# Fitting a minibinder to bacterial ribosomal protein uS5

The target is bacterial small ribosomal subunit protein uS5: MEINRDEFKEVVVNIGRVTKVVKGGRRFRFNALVVVGNKNGLVGFGLGKAKEVPDAIKKAVDDAFKNIIKVNVKGTTIAHDIEHKYNASKILLKPASEGTGVIAGGSARPVIELAGIKDILTKSLGSNNPYNVVRATIDALSRIKA

The starting design is a 73-residue minibinder: RSFFLELLKNEEFRRRVLEYAKELNERFKLNLSEEELLERIKETAESYAGEPEENPEETFKGLIEYYFKKLAQ

Folding the sequences together gives this model.
């Protein structure tokens, strides 16, 4: 499968700082969580760590492009309800009529939008950890039948 | 809603960001006009979906540097 990165949009979902204990004290590294998608059924996410924010983002983008999944989008929405859990996060996705919009929490929304879904109802239960929510959403979307 | 779009309404923050973007414009030899720099700053703000966990200015400057490097490729 050949991926043309020019067709994909990138959204940074989270940038955090990780303390690394080294000789001479503490050093900080940045973690970046990025979602990429073509708004036409292809979406992925990735993680990157680096000493500087731009490098962390680049690594996360490169990682995301290794993990692109195909989402069966039906018109502007999805074909059926689905529920998926990853660690302490659970996501429920439901089809919605045209004009409803993307009803989603902060971390799930970029996944859904970049997959090309324009109308959907979602509910996030349990942990709001961005990494777990993004993973649960991606996994749920990958399981939607045509 | 973009956290950084709201922060860019602050005149001092916007000015510091524009100054940094002008520095990157020269460093990466992008030859962008001020109008183009402002549009790229807005696009960068729209590319971030959450709230920064820590120092928002440092985070946003890193985002700007990432996207400006990408333009230079």
């Amino acid at each position: 499968m050949e991926i043309n990165r020019d067709e994909f949009k990138e959204v940074v979902v989270n940038i955090g700082r990780v303390t690394k204990v080294v000789k001479g004290g503490r050093r900080f590294r940045f973690n970046a969580l990025v979602v990429v998608g073509n708004k036409n059924g292809l979406v992925g996410f990735g993680l990157g760590k680096a000493k500087e924010v731009p490098d962390a983002i680049k690594k996360a983008v490169d990682d995301a492009f290794k993990n692109i999944i195909k989402v069966n989008v039906k018109g502007t929405t999805i074909a059926h309800d689905i529920e998926h859990k990853y660690n302490a996060s659970k996501i429920l996705l439901k089809p919605a009529s045209e004009g409803t919009g993307v009803i989603a929490g902060g971390s799930a929304r970029p996944v859904i939008e970049l997959a090309g879904i324009k109308d959907i109802l979602t509910k996030s239960l349990g942990s709001n950890n961005p990494y777990n929510v993004v993973r649960a959403t991606i996994d749920a979307l990958s399981r939607i039948k045509a | 809603r973009s956290f950084f779009l709201e922060l860019l309404k602050n005149e001092e923050f916007r000015r510091r960001v524009l100054e940094y973007a002008k520095e990157l414009n020269e460093r990466f030899k992008l030859n962008l006009s001020e109008e183009e720099l402002l549009e790229r700053i807005k696009e960068t703000a729209e590319s971030y979906a959450g709230e920064p966990e820590e120092n928002p200015e440092e985070t946003f400057k890193g985002l700007i540097e990432y996207y400006f490097k990408k333009l230079a490729q």

The site on the target includes a stretch of strand from Glu10 to Arg17, nearby Phe30, and a helix bearing Pro54, Ile57 and Lys58. The binder meets it with the end of helix 3, the following loop and helix 4, and all mutations are in the binder. Every structure and outcome here is a computed prediction, with no experiment behind it.

## The strand edge and helix 4

What happens on changing serine 47 to lysine and glutamate 65 to aspartate? Ser47 makes a backbone hydrogen bond with target Val12, and Glu65 rests against target Pro54. The design ranks about the same, so the start remains the running best. Both contacts persist, plausibly because backbone bonding needs no particular side chain and aspartate resembles glutamate.

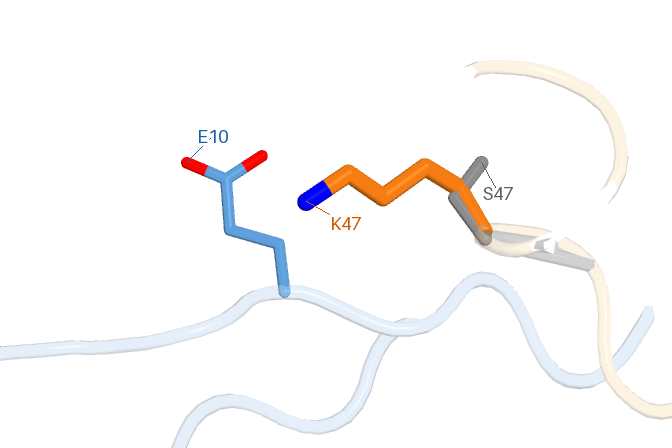
Serine 47 to lysine near target Glu10, with the old side chain gray, the new one orange and the target blue. In every panel, a dashed line is a polar contact in that particular model; only those that persist from model to model count as bonds in the text.

How does tyrosine 66 to isoleucine fare? This helix 4 tyrosine hydrogen-bonds to target Glu10 and lies against target Pro54, Ile57 and Lys58. Predicted affinity is far lower, and no reliable bound arrangement emerges. Isoleucine probably cannot bridge the target's strand and helix.

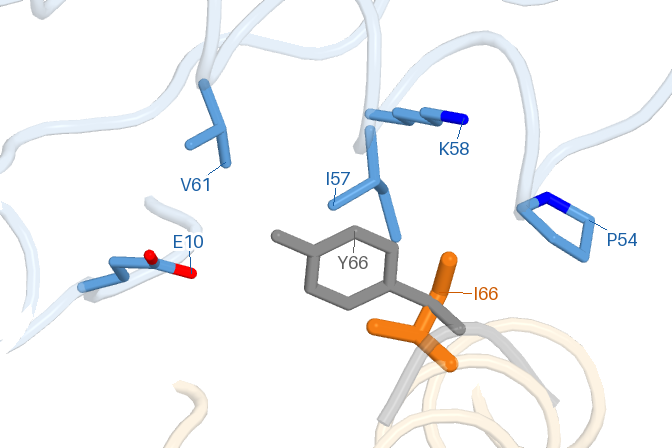
Tyrosine 66 to isoleucine, with target Glu10, Pro54, Ile57 and Lys58.

What about glycine 50 to alanine with tyrosine 66 to methionine? Gly50, in the loop, only grazes target Val12 and Val13. The pair ranks far worse, and the binder cannot be placed with confidence. Losing the tyrosine may suffice, though neither mutation is isolated.

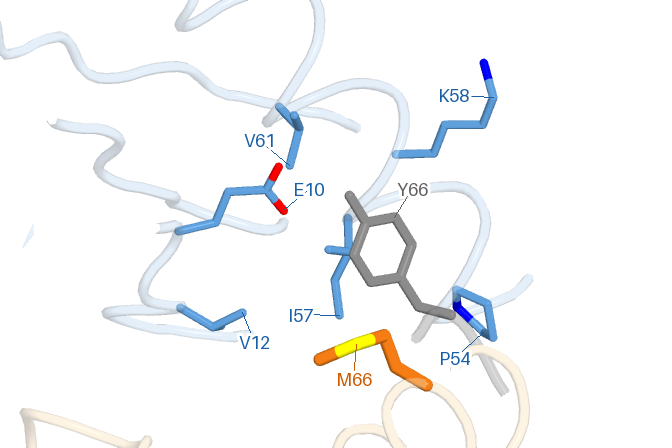
Tyrosine 66 to methionine, with target Glu10, Val12, Pro54 and Ile57.

What follows from alanine 49 to isoleucine and glutamate 65 to tyrosine? Ala49 pairs its backbone with target Val12, while Glu65 touches target Pro54. The predicted loss is large. Those contacts survive and Ile49 adds packing against target Val11 and Val13, but binder Glu53 loses its hydrogen bond to target Asn14. Extra bulk may displace the loop, though either mutation could be responsible.

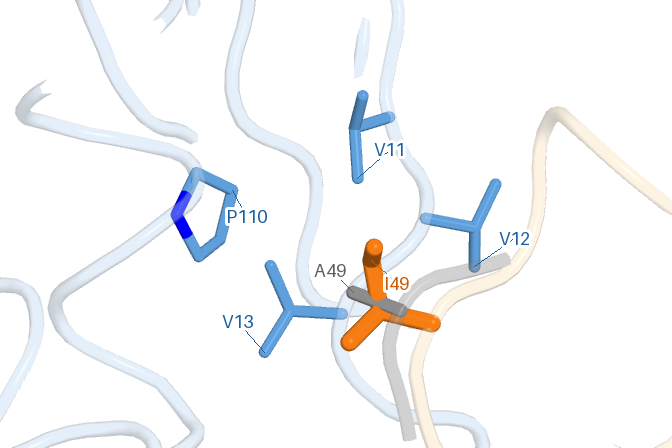
Alanine 49 to isoleucine, with target Val11, Val12, Val13 and Pro110.

How do tyrosine 66 to glycine and tyrosine 67 to phenylalanine fare together? Unlike its bridging neighbor, Tyr67 merely brushes target Glu10 and Val12. This is a far poorer predicted binder, with no dependable placement. Removing the whole side chain at 66 is the likelier cause.

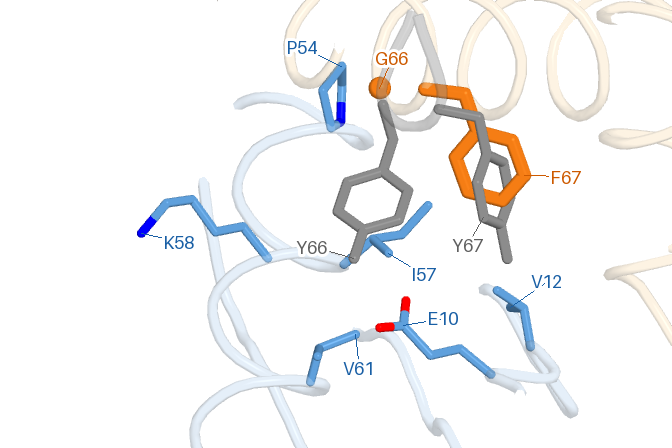
Tyrosine 66 to glycine and tyrosine 67 to phenylalanine, with target Glu10, Val12 and Ile57.

What comes of tyrosine 48 to phenylalanine with isoleucine 64 to valine? In the loop, Tyr48 covers target Val12 and Ile15 and hydrogen-bonds to the latter's backbone; Ile64 has no lasting target contact. Predicted affinity is essentially unchanged. Phe48 keeps the packing without the bond, suggesting the hydroxyl contributes little.

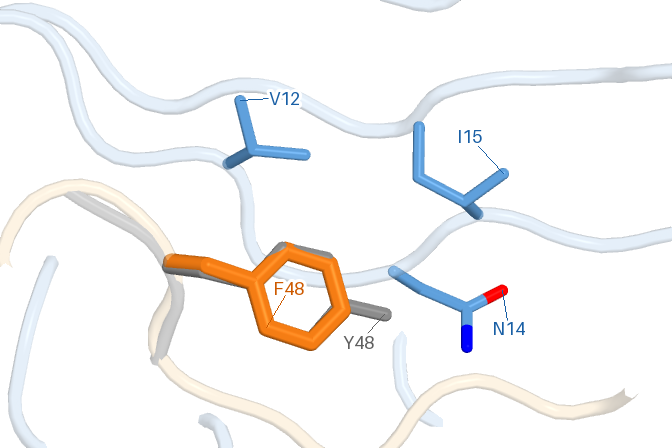
Tyrosine 48 to phenylalanine, with target Val12, Asn14 and Ile15.

What if glutamate 53 to tyrosine accompanies tyrosine 66 to threonine? Glu53, in the loop, bonds to target Asn14 and touches target Gly16. The predicted effect is strongly negative, leaving the complex uncertain. Threonine is probably too short to replace Tyr66, and the loop mutation's share is unknown.

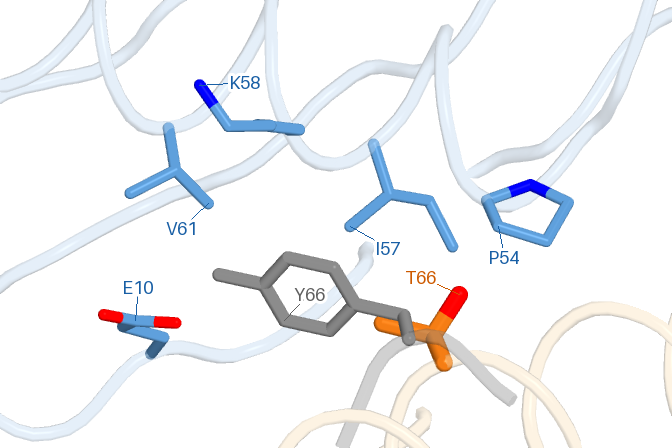
Tyrosine 66 to threonine, with target Glu10, Pro54, Ile57 and Lys58.

What does serine 47 to isoleucine do where helix 3 pairs with target Val12? It ranks worse. The backbone hydrogen bond remains, so the contacts do not explain the loss.

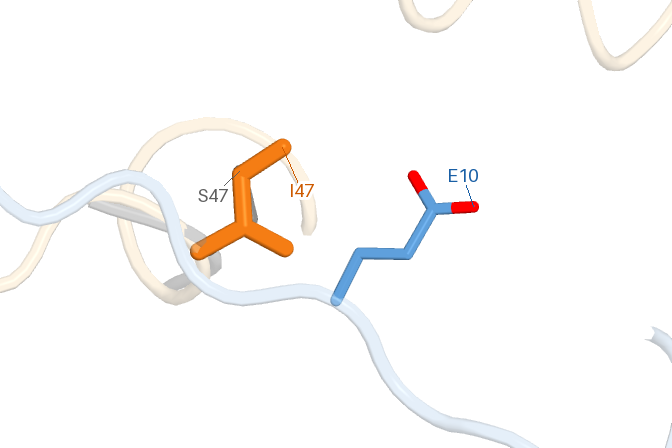
Serine 47 to isoleucine, near target Glu10.

## Around target Ile15, Phe30 and Pro54

How do glutamate 58 to isoleucine and threonine 59 to isoleucine fare? These helix 4 residues lean on target Phe30 and Ile15, respectively. Predicted affinity is higher, and both mutations enter the running best. The isoleucines keep those partners, while binder Glu54 takes over from Glu53 against target Gly16 and gains a hydrogen bond to the backbone of target Arg17. Nonpolar side chains probably suit this hydrophobic patch, though neither can be credited alone.

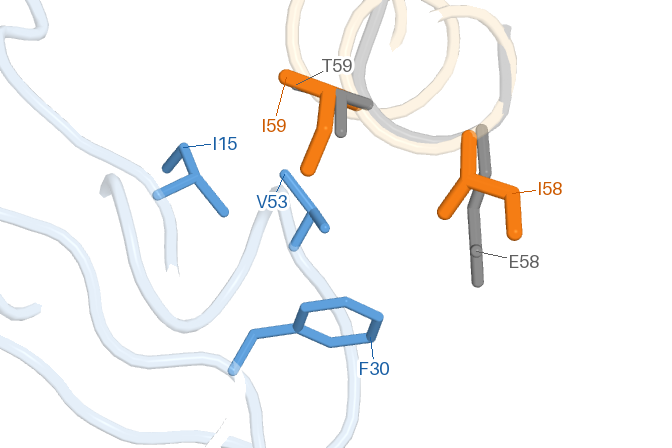
Glutamate 58 and threonine 59 to isoleucine, with target Ile15, Phe30 and Val53.

What follows from isoleucine 58 to tyrosine, beside target Phe30, with tyrosine 66 to valine at the strand-to-helix bridge? The result is a large predicted loss. Tyr58 adds contact with target Val53 and a hydrogen bond to target Glu52, but Val66 no longer reaches target Glu10 or Lys58, and binder Glu54 loses its recent gains. The new contacts apparently cannot compensate.

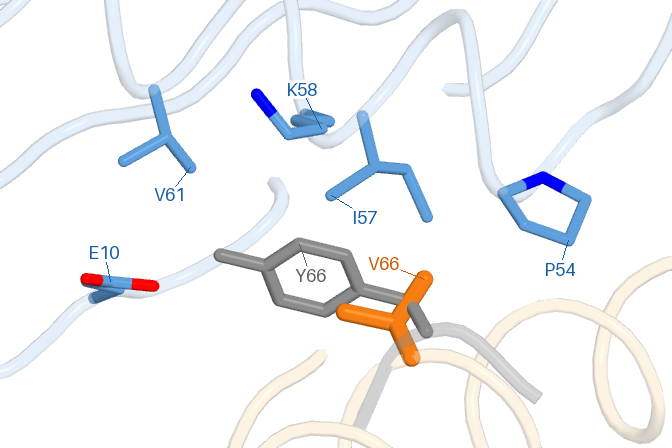
Tyrosine 66 to valine, with target Glu10, Pro54, Ile57 and Lys58.

What about asparagine 55 to aspartate, at a loop position without steady target contact? The ranking hardly moves. Asp55 also finds no partner, which likely explains why.

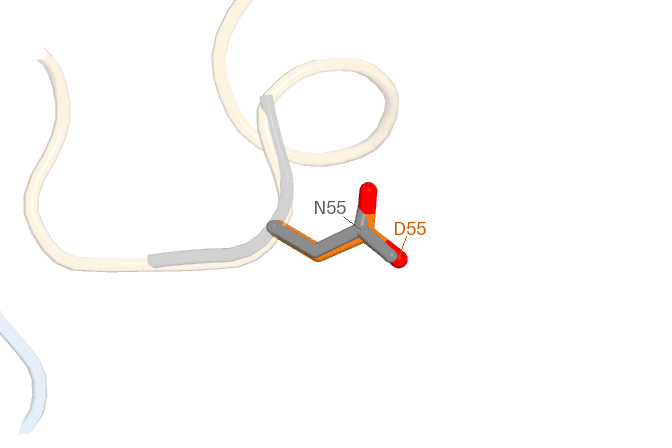
Asparagine 55 to aspartate, with no target residue close enough to draw.

What does tyrosine 48 to phenylalanine do alone, over target Val12 and Ile15? The predicted effect is about neutral. The ring stays packed without its hydrogen bond, although binder Glu54 loses its recent contacts and binder Ile58 leaves target Phe30. Again the hydroxyl seems dispensable.

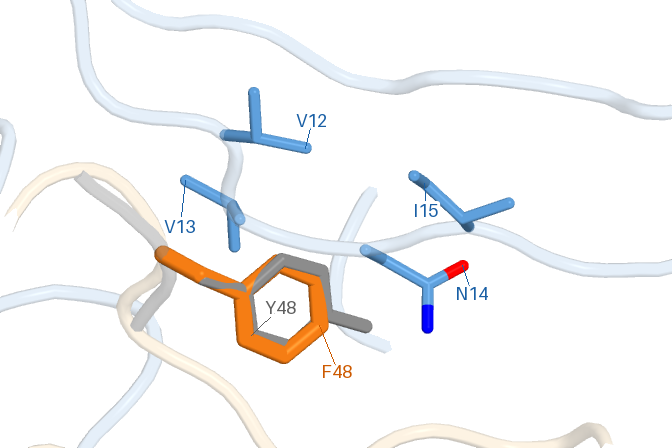
Tyrosine 48 to phenylalanine, with target Val12, Val13, Asn14 and Ile15.

How does glycine 62 to isoleucine fare, where helix 4 skims target Val53, Pro54 and Ile57? It ranks far worse. Ile62 presses on target Val53 and Pro54, while binder Glu54 and Ile58 lose contacts. Those same losses were tolerated in the previous trial, so crowding between the helices is a likelier explanation.

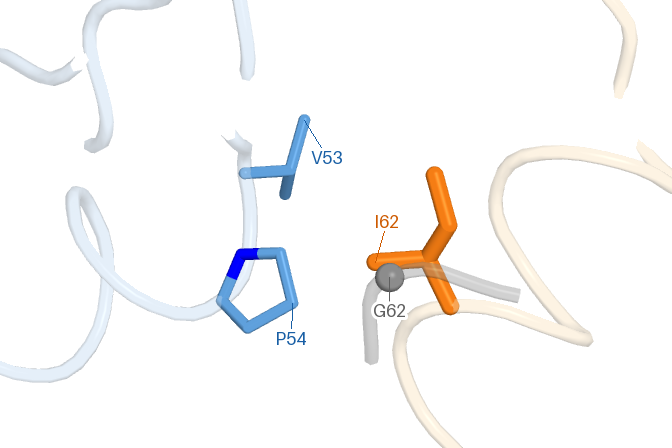
Glycine 62 to isoleucine, with target Val53 and Pro54.

What comes of glutamate 57 to leucine, at a helix 4 position with no regular target partner? Predicted affinity stays level. Leucine does not engage the target either, so its hydrophobic surface presumably goes unused.

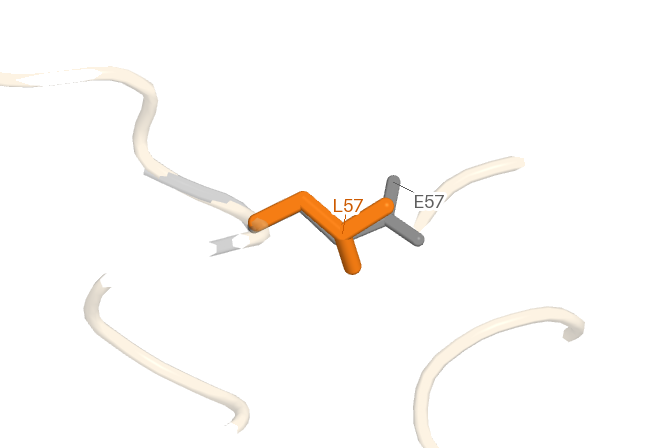
Glutamate 57 to leucine, with no target residue close enough to draw.

What happens with tyrosine 66 to glutamate, between target Glu10 and the target helix? The design is a far poorer predicted binder. Glu66 still touches target Pro54, Ile57 and Lys58, but the hydrogen bond is gone. A flexible acid probably replaces the ring poorly and may also repel target Glu10.

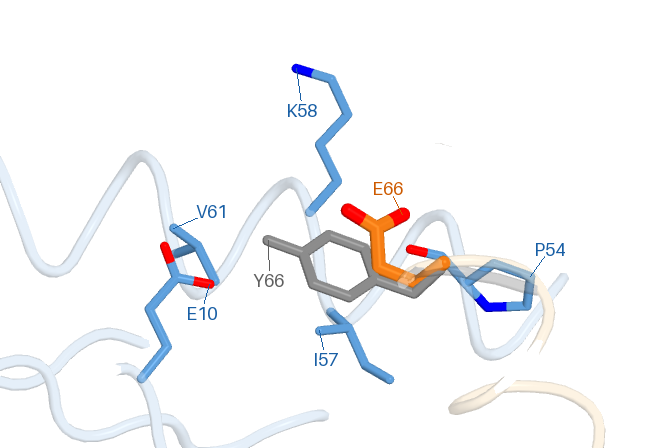
Tyrosine 66 to glutamate, with target Glu10, Pro54, Ile57 and Lys58.

## The loop and the far end of helix 4

How does glutamate 54 to phenylalanine fare? This loop glutamate lies against target Gly16 and Arg17, forming a salt bridge with the arginine and a hydrogen bond to its backbone. There is a predicted gain, and the mutation joins the running best. Phe54 gives up the polar bonds and spreads across target Ile15, Gly16, Arg17 and Phe30, while binder Ile58 loses touch with that phenylalanine. Covering nonpolar surface probably outweighs the salt bridge.

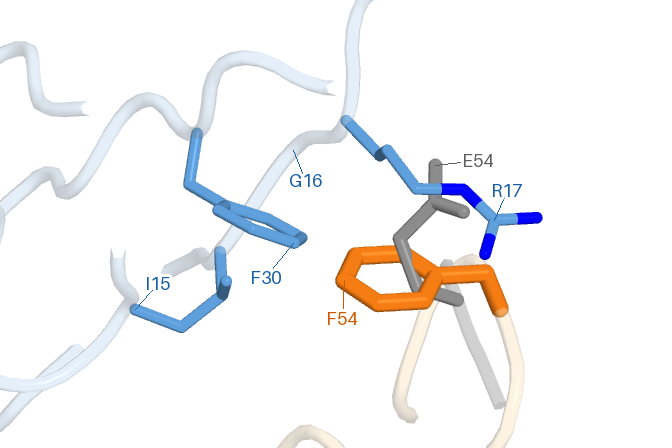
Glutamate 54 to phenylalanine, with target Ile15, Gly16, Arg17 and Phe30.

What about glutamate 65 to threonine? Glu65 rests on target Pro54, near the like charge of target Glu52. The design ranks about the same. Thr65 keeps the packing, but binder Lys69 loses its salt bridge to target Asp55, perhaps offsetting any relief from repulsion.

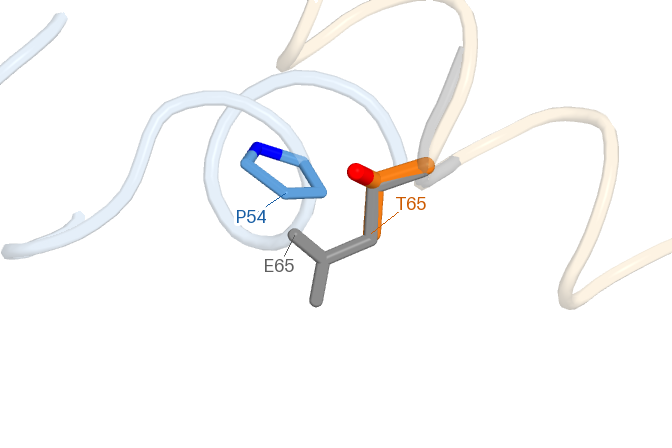
Glutamate 65 to threonine, beside target Pro54.

What does tyrosine 66 to leucine do at the bridge between the target's strand and helix? Predicted affinity is much lower. Leu66 retains target Pro54 and Ile57 but misses target Glu10 and Lys58, suggesting that hydrophobicity alone is insufficient here.

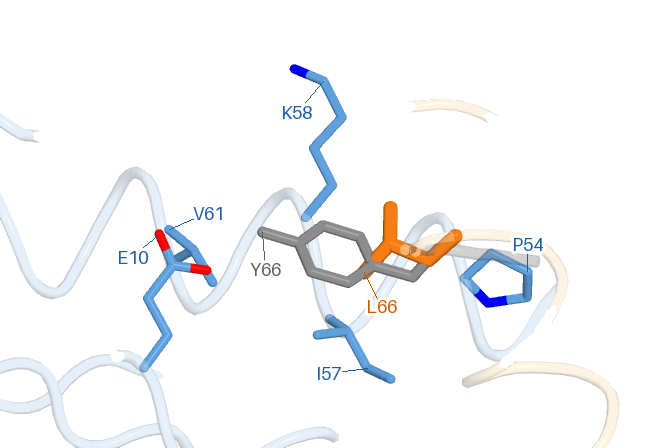
Tyrosine 66 to leucine, with target Glu10, Pro54, Ile57 and Lys58.

What follows from lysine 69 to glutamine, given the lysine's salt bridge to target Asp55? There is no clear predicted change, and lysine stays. Gln69 loses the bridge and only grazes target Pro54, so this charge pair probably adds little.

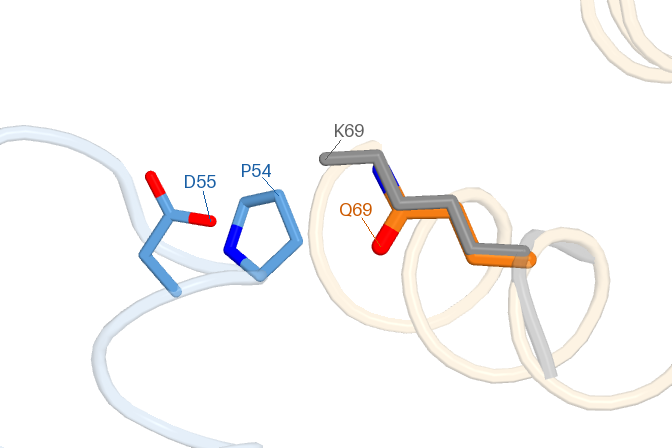
Lysine 69 to glutamine, with target Pro54 and Asp55.

## The whole interface

The overall best design carries glutamate 54 to phenylalanine, glutamate 58 to isoleucine and threonine 59 to isoleucine. It ranks better than the start, and its interface is confidently predicted.

Its sequence is: RSFFLELLKNEEFRRRVLEYAKELNERFKLNLSEEELLERIKETAESYAGEPEFNPEIIFKGLIEYYFKKLAQ

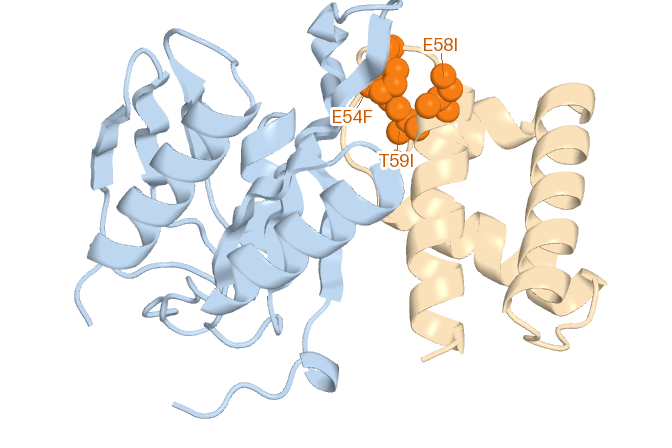
The final complex, with the target pale blue, the binder pale orange and the mutated side chains as orange spheres.

Above all, the predictions favor tyrosine at binder position 66, with its ring on the target helix and a hydrogen bond to target Glu10. Every design replacing it ranks far worse, although phenylalanine is untried, leaving the roles of ring and hydroxyl unseparated. They also favor nonpolar cover around target Ile15 and Phe30: phenylalanine at binder position 54, and isoleucines at 58 and 59, supported as a pair. At binder position 48, tyrosine and phenylalanine serve about equally.

The favored binder keeps small residues at 47 and 49, whose backbones pair with target Val12, and glycine at 62. Avoid isoleucine at 47 or 62, and the combination of Ile49 with Tyr65. Binder Glu53 and Lys70 retain polar links to target Asn14 and Glu10, but their value is not isolated, while the single mutations at binder positions 55, 57, 65 and 69 make little predicted difference.